A phenylalanine on a strand of the target, a DUF4262 domain-containing protein from Rhizobium, sits in the middle of this site, with helices and loops around it. The binder is a 63-residue minibinder that meets it mainly through its first and third helices. All structures here are models, and the effects on binding are computed estimates that have not been tested experimentally.

Target sequence: MHPQDRIKLKMIAEHGFCFNPVMANNTTLVYTAGLFRTFGHPEIFVMGHEAQHAFNLIGMVYHRIKAGDRFADAMVIDDLADNDLFAIRPMLQSSTDENSGLGQRLVGEFPAVQLFFSDENCLFPWDEGCDPRCKKLQTRLLEVVPEVPVRQLRSLKLN

Starting binder: MIFEEFLDFLKDMLRKMIKEFSSKDDEDKRKQLVEILQGLNDGIDYKETMEKLYNFLRKFDNE

The two are predicted to dock like this:
């Protein structure tokens, strides 16, 4: 057994989860392993944050999950941090499997959600007009985002 | 309060890792982990400390 696996299994047993930081296309990615086994909650993926912010966000969500809150369906969170909006989107199982090999080695298959941050105008990557950096940091690896067809948008504007 | 509990989680993880890498062959890894733990205890540069932790974990999770 690898030393890191032993440590992570101890953290899962004692605290209910562990961190798994990875590099994904030159951006930061951190995900959890153990939340599903311990609390029946999907694992949390956070992408595009500086390390301190990613760890802090996971810590805040973990605290809420321990208290019985659930962030398992598509939703907006307006009470996680002051003056900031976040969103949850369920991940495709294929994206989860492709990006969590270590975590699944530790605890088996699990469902996951991605926690998204918003831009300065409270827009998320799937919103028209979202800051390009906010989009670039968060969307390509973990979720299929519904597209709004350009033809449909033009029709709405003309009417 | 919530931050302190989370900080304790991080320190517990670091202490477990330091014990695991206490062998002679892991001295460089152990020293890096001790530096990170000291940074959390000092609280002086949390951003830099957490970046070191992230990079350490990412590297050794793939070994």
């Amino acid at each position: 057994m690898h030393p890191q696996d032993r440590i992570k299994l101890k953290m899962i047993a004692e605290h209910g989860f562990c961190f798994n930081p990875v590099m994904a296309n030159n951006t930061t990615l951190v995900y959890t392993a153990g939340l599903f086994r311990t609390f029946g909650h999907p694992e949390i993926f956070v992408m595009g944050h500086e390390a301190q912010h990613a760890f802090n966000l996971i810590g805040m969500v973990y605290h809420r999950i321990k208290a019985g809150d659930r962030f398992a369906d598509a939703m907006v969170i307006d009470d996680l941090a002051d003056n900031d909006l976040f969103a949850i989107r369920p991940m495709l199982q294929s994206s989860t499997d492709e990006n969590s090999g270590l975590g699944q080695r530790l605890v088996g298959e699990f469902p996951a959600v991605q926690l998204f941050f918003s831009d300065e105008n409270c827009l998320f990557p799937w919103d028209e007009g979202c800051d390009p950096r906010c989009k670039k940091l968060q969307t390509r690896l973990l979720e299929v985002v519904p597209e709004v067809p350009v033809r449909q948008l033009r029709s709405l504007k003309l009417n | 309060m919530i931050f302190e509990e989370f900080l304790d989680f991080l320190k517990d993880m670091l202490r477990k890792m330091i014990k695991e890498f206490s062998s002679k062959d892991d001295e460089d890894k152990r020293k890096q982990l001790v530096e990170i733990l000291q940074g959390l205890n000092d609280g002086i540069d949390y951003k830099e400390t957490m970046e070191k932790l992230y990079n350490f974990l990412r590297k050794f999770d793939n070994e």

That phenylalanine is the target's Phe19. Every substitution below is in the binder, and each candidate is compared with the parent sequence, the best design up to that point.

## Candidate 1: Glu20Tyr

Glu20, in the binder's first helix, lies against target Pro3 and Ile7 and forms a salt bridge with Arg6. Tyrosine is predicted to be tolerated, without a gain, so the parent sequence stays. The ring keeps the Pro3 and Ile7 contacts, and its packing may offset the lost salt bridge.

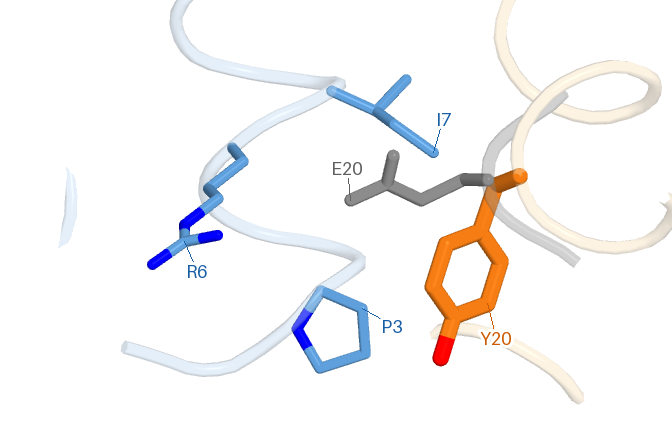
Glu20Tyr beside target Pro3, Arg6 and Ile7, with the old side chain gray, the new one orange and target residues blue. Each close-up shows one of several predicted models, with close polar atoms joined by dashes; some don't hold up in repeat predictions, and the text doesn't count them.

## Candidate 2: Met50Ile/Leu57Tyr/Glu63Tyr

In the binder's third helix, Met50 touches target Gln52 and Phe55, and Leu57 touches Pro21. The binder's terminal Glu63 grazes target His2 and Gln4. Computed binding is essentially unchanged, and nothing is kept. Ile50 holds the same partners, Tyr57 adds target Lys8 and Phe19, and Tyr63 finds no lasting contact. Binder residues 46 and 47 lose hydrogen bonds, so gains and losses may cancel.

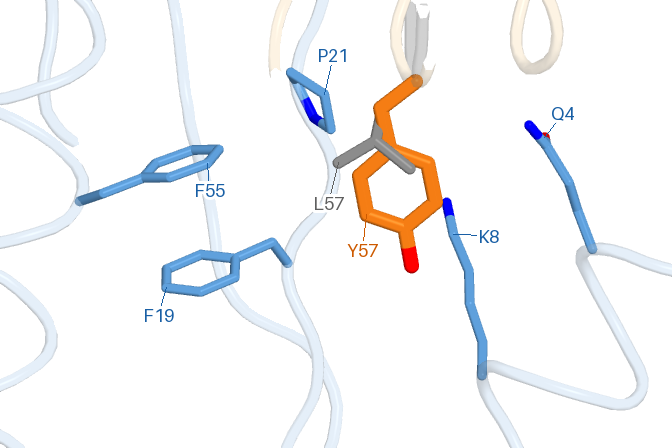
Leu57Tyr with target Gln4, Lys8, Phe19, Pro21 and Phe55.

## Candidate 3: Leu10Pro/Asp12Pro/Leu57Ile

Binder Leu10 rests on target Phe19, binder Asp12 hydrogen-bonds to target His15 near the like-charged Glu14, and binder Leu57 meets target Pro21. Predicted affinity falls sharply, and the candidate is dropped. The model no longer places the binder reliably. Proline lacks the amide hydrogen a helix needs, so the two in the first helix are the likely culprits, though neither is isolated.

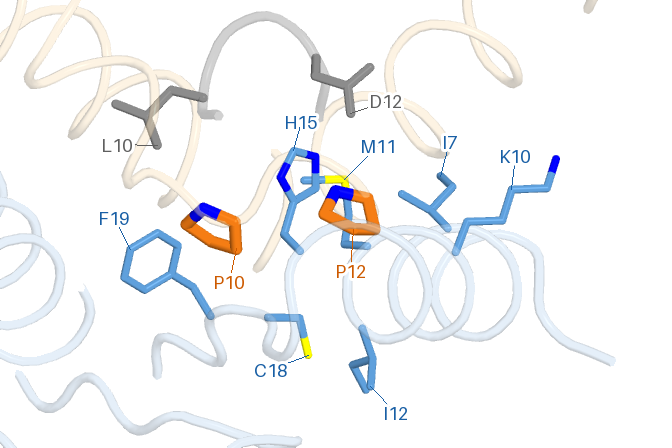
Asp12Pro and Leu10Pro, overlaid on the earlier pose, near target Met11, His15 and Phe19.

## Candidate 4: Glu20Val

Here valine replaces the binder glutamate that contacts target Pro3, Ile7 and Arg6. The substitution is predicted to be severely damaging and is discarded. No dependable binding mode emerges. Tyrosine also gave up the salt bridge, so that loss alone is not the explanation. Valine may be too short to compensate by packing, and it is a poorer helix former.

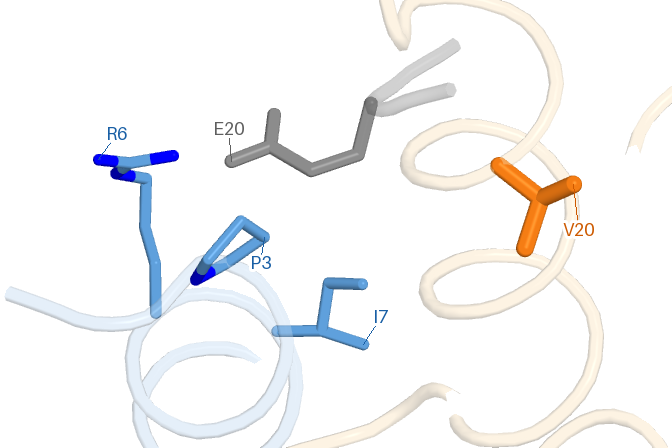
Glu20Val, overlaid on the earlier pose, with target Pro3, Arg6 and Ile7.

## Candidate 5: Glu63Leu

The binder's last residue only brushes target His2 and Gln4. With leucine there, computed binding holds level and the parent sequence stands. Leu63 barely reaches His2, probably burying too little surface to matter.

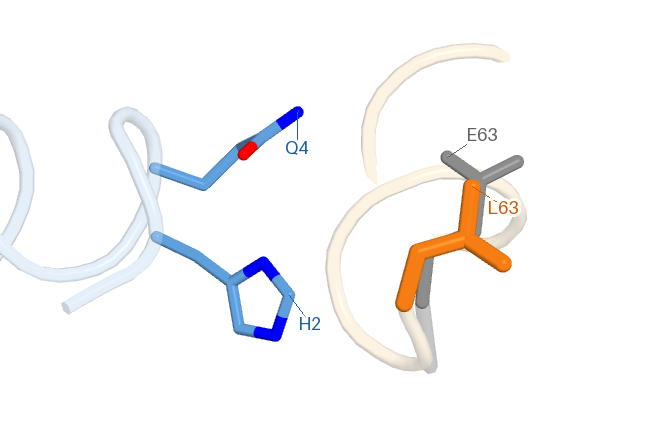
Glu63Leu near target His2 and Gln4.

## Candidate 6: Glu63Asn

The same binder glutamate, loosely touching target His2 and Gln4, becomes a neutral amide. This too is predicted to be tolerated but is not adopted. Asn63 has no persistent partner, suggesting that the terminus contributes little in this parent sequence.

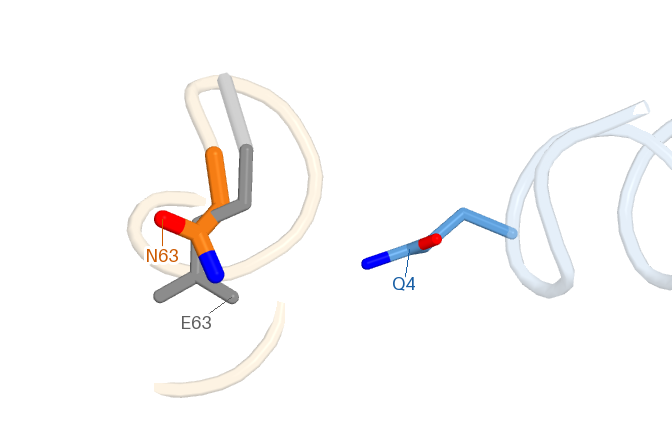
Glu63Asn near target Gln4.

## Candidate 7: Ile2Val

Ile2, in the binder's N-terminal loop, leans on target His63. Predicted affinity hardly moves, so isoleucine stays. Valine still reaches His63, and the missing carbon appears dispensable.

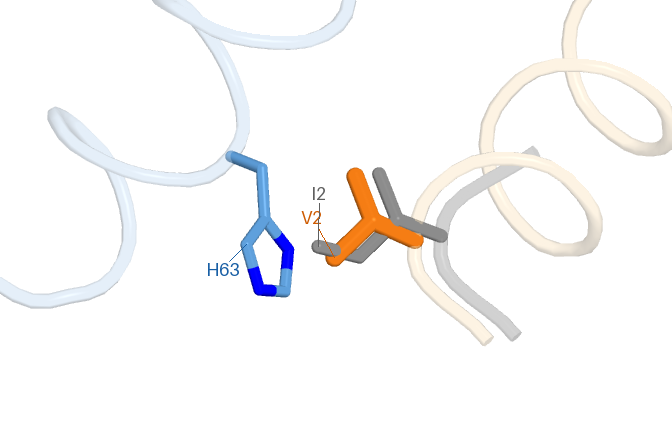
Ile2Val beside target His63.

## Candidate 8: Phe6Met/Phe9Leu/Lys47Tyr

Binder Phe6 sits against target Phe19, Phe55 and Gly59, while binder Phe9 covers target Met11, His15, Phe17 and Phe19. Binder Lys47 pairs with target Glu50 and contacts Gln52. The candidate is far inferior by the score and is set aside. Its placement on the target becomes uncertain. Removing two central rings and a salt bridge together may be too much, but the blame cannot be divided.

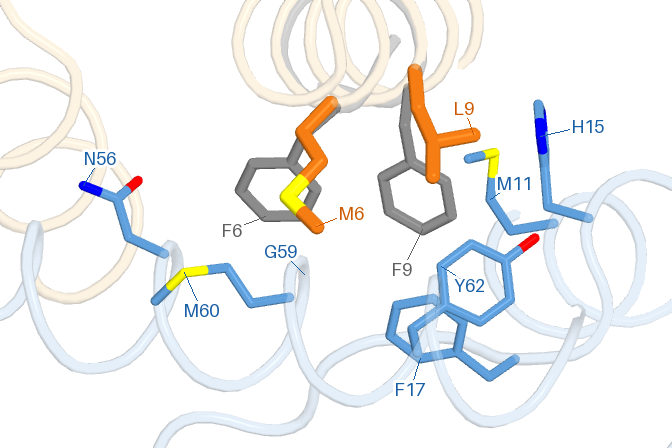
Phe6Met and Phe9Leu, overlaid on the earlier pose, near target Met11, His15, Phe17, Gly59 and Tyr62.

## Candidate 9: Phe9Ile

Only binder Phe9 changes, replacing the ring that covers target Met11, His15, Phe17 and Phe19. Computed binding goes up, and this becomes the parent sequence. Ile9 keeps His15, gives up the others and picks up target Tyr62. A shorter list of partners does not explain a gain, though a compact hydrophobic side chain might let the helix seat better.

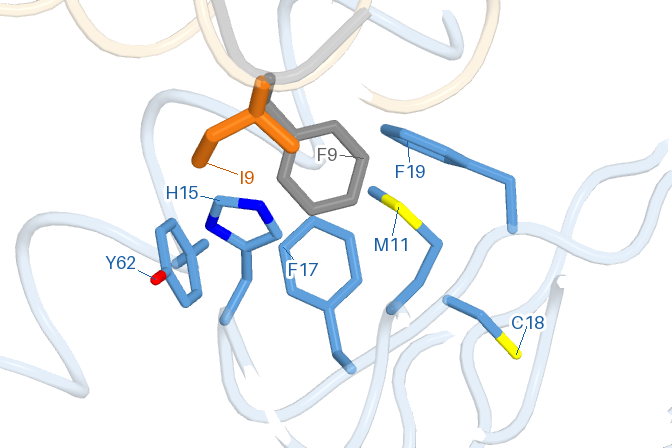
Phe9Ile among target Met11, His15, Phe17, Phe19 and Tyr62.

## Candidate 10: Tyr54Phe

Tyr54, in the binder's third helix, fits among target Pro21, Thr28, Val30, Ala51 and Phe55 and hydrogen-bonds to the backbone of Val22. Removing its hydroxyl leaves predicted affinity about the same, and tyrosine is retained. Phe54 loses the hydrogen bond but keeps the packing and adds target Met23, so the ring seems to do most of the work.

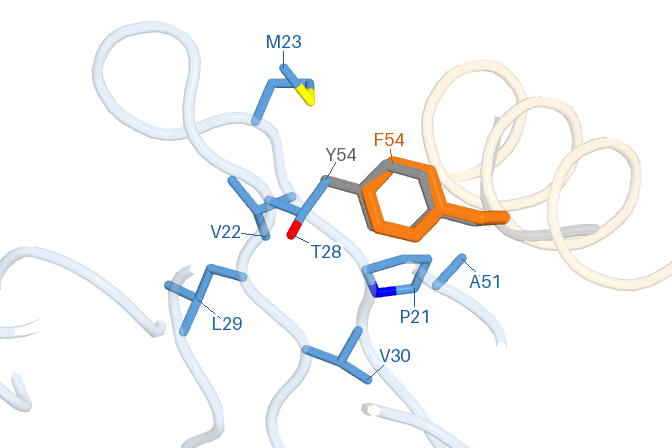
Tyr54Phe among target Pro21, Val22, Met23, Thr28, Val30 and Ala51.

## Candidate 11: Ile2Val/Leu10Ile/Tyr46Glu

Binder Ile2 touches target His63, and binder Leu10 touches target Phe19. Tyr46, in the binder's third helix, lies on target Gln52 and Asn56, hydrogen-bonding to the latter. The combination is predicted to be advantageous, and all three substitutions are carried forward.

Val2 has no stable contact, Ile10 stays on Phe19, and Glu46 packs against and hydrogen-bonds to Gln52. Binder Phe6 also gains target Phe17 and Ile58. Glutamate plausibly suits this polar edge, and Ile2Val alone was neutral earlier, but no single substitution can be credited.

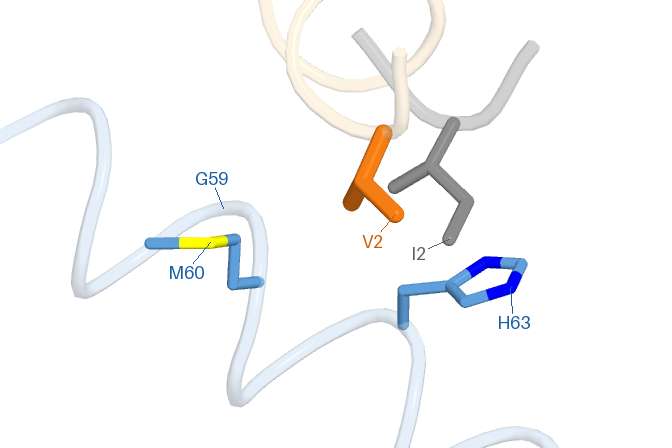
Ile2Val near target Gly59, Met60 and His63.

## Candidate 12: Glu20Tyr

Tyrosine is tried in the new parent sequence, where binder Glu20 still touches target Pro3 and Ile7 and pairs with Arg6. This time computed binding goes down, so glutamate stays. As before, Tyr20 keeps the packing and loses the salt bridge, while binder Phe60 now shifts from target Pro3 to Ile7. The local contacts do not explain the different outcome, which suggests that tolerance depends on the rest of the binder.

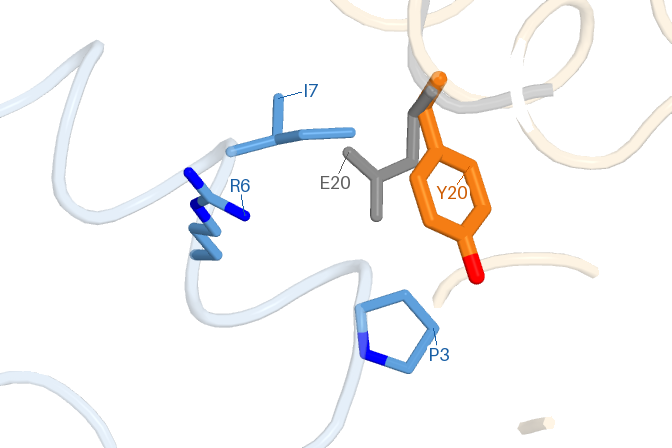
Glu20Tyr with target Pro3, Arg6 and Ile7.

## Candidate 13: Tyr54Asn

Binder Tyr54 fills its pocket among target Pro21, Thr28, Val30, Ala51 and Phe55, now hydrogen-bonding to the backbones of Val22 and Leu29. Predicted affinity falls steeply with asparagine, which is rejected. Asn54 reaches only Ala51 and Phe55, and binder Met50 and Leu53 lose contacts too. Since phenylalanine was tolerated, the likely cost is the missing ring and the largely nonpolar space it leaves empty.

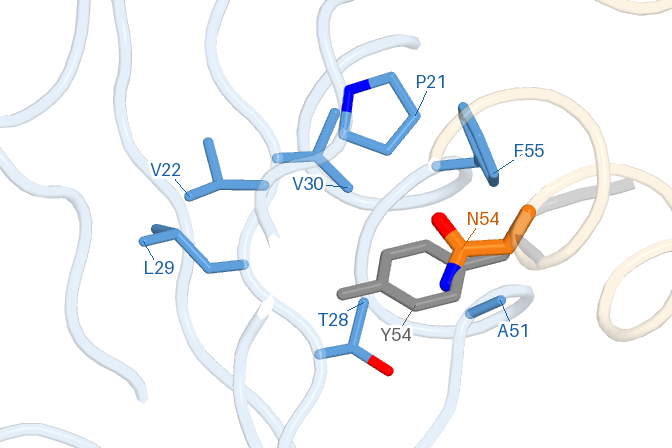
Tyr54Asn among target Pro21, Val22, Thr28, Leu29, Val30, Ala51 and Phe55.

## Candidate 14: Phe6Met

Binder Phe6 now nestles among target Phe17, Phe19, Phe55, Ile58 and Gly59. Methionine is superior by the score and joins the parent sequence. It keeps all those partners, while binder Ile9 gains target Phe17 and binder Ile10 gains target Phe55. A flexible hydrophobic chain may fit between the target's rings and let its neighbours approach. Phe6Met was also part of candidate 8, so a poor combination need not rule out each member.

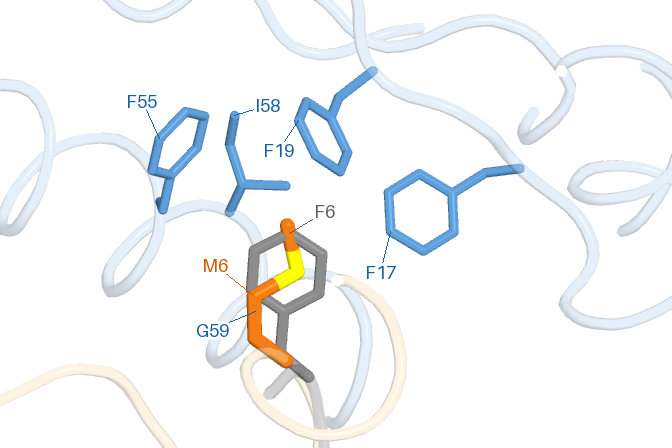
Phe6Met among target Phe17, Phe19, Phe55, Ile58 and Gly59.

## Candidate 15: Glu5Lys/Asp12Pro/Phe60Leu

Binder Glu5 lies on target Tyr62, hydrogen-bonds to His63 and forms a salt bridge with Lys66. Binder Asp12 hydrogen-bonds to target His15, and binder Phe60 contacts target Gln4. Computed binding goes down a long way, and none of these is kept.

Lys5 loses Lys66 and Tyr62, lying instead on target Met60 and His63. Pro12 scarcely meets His15, while Leu60 preserves the Gln4 contacts. Binder residues 6, 9 and 13 each lose a packing partner. Charge reversal near Lys66 and a proline-distorted helix are both plausible causes.

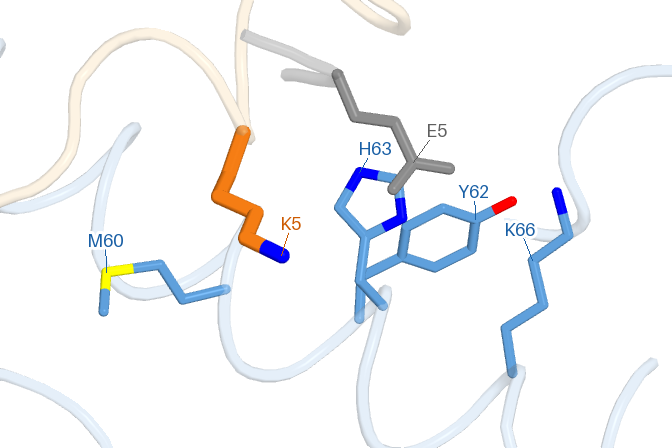
Glu5Lys near target Met60, Tyr62, His63 and Lys66.

## Candidate 16: Lys16Leu

Lys16, in the binder's first helix, runs along target Lys10 and Met11 and forms a salt bridge with Glu14. Leucine is predicted to be damaging and is not taken up. It keeps the packing and adds target Ile7, which apparently does not repay the lost charge pair.

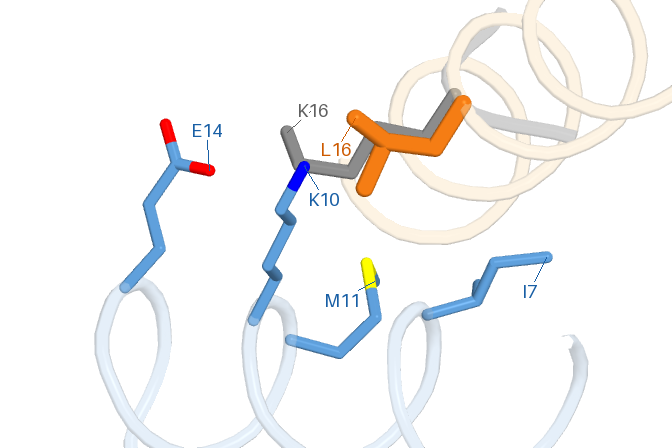
Lys16Leu with target Ile7, Lys10, Met11 and Glu14.

## Candidate 17: Glu63Asp

In the current parent sequence, binder Glu63 hydrogen-bonds through its backbone to target Gln4. Predicted affinity falls with aspartate, so glutamate remains. Asp63 loses that bond and only skims target His2 and Gln4. Because the bond came from the backbone, the effect is probably indirect, perhaps a repositioning of the tail.

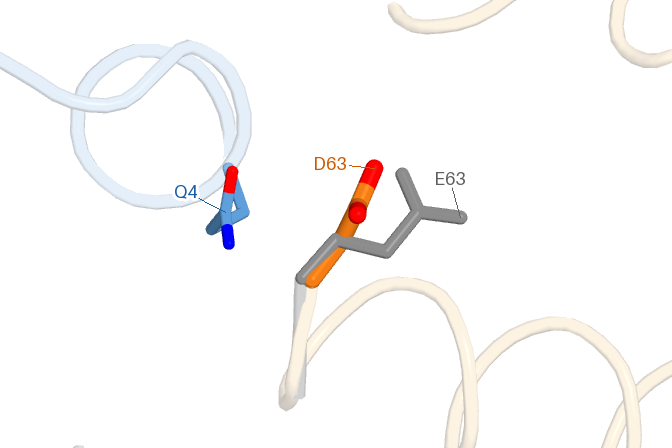
Glu63Asp near target Gln4.

## The resulting design

The best design is candidate 14, carrying Ile2Val/Phe6Met/Phe9Ile/Leu10Ile/Tyr46Glu. Its computed binding is far above that of the starting binder, and its interface is modelled with confidence.

Final binder: MVFEEMLDIIKDMLRKMIKEFSSKDDEDKRKQLVEILQGLNDGIDEKETMEKLYNFLRKFDNE

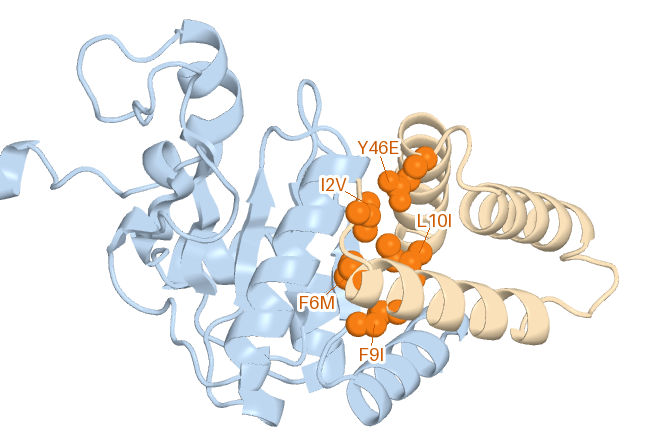
The final complex, with the target pale blue, the binder pale orange and side chains that differ from the start as orange spheres.

## What this target wants

The predictions favor nonaromatic hydrophobic side chains at binder positions 6, 9 and 10, here methionine and two isoleucines, against the aromatic patch of target Phe17, Phe19, Phe55 and Tyr62. Binder position 54 needs the opposite shape, a tyrosine or phenylalanine ring filling the pocket by target Pro21, Val30 and Phe55, with binder Met50 and Leu57 packing alongside.

Around this core, the models favor complementary charges: binder Glu5 with target Lys66, binder Lys16 with target Glu14, and binder Glu20 with target Arg6. Binder Lys47 and Asp61 also pair with target Glu50 and Lys8, and binder Glu46 hydrogen-bonds to target Gln52, though none of these is tested alone.

The predictions argue against proline in the binder's first helix, a small polar residue at 54, valine at 20 and leucine at 16. Substitutions that look harmless early need rechecking, since binder positions 20 and 63 both accept changes in the starting design yet lose predicted affinity when altered in later ones.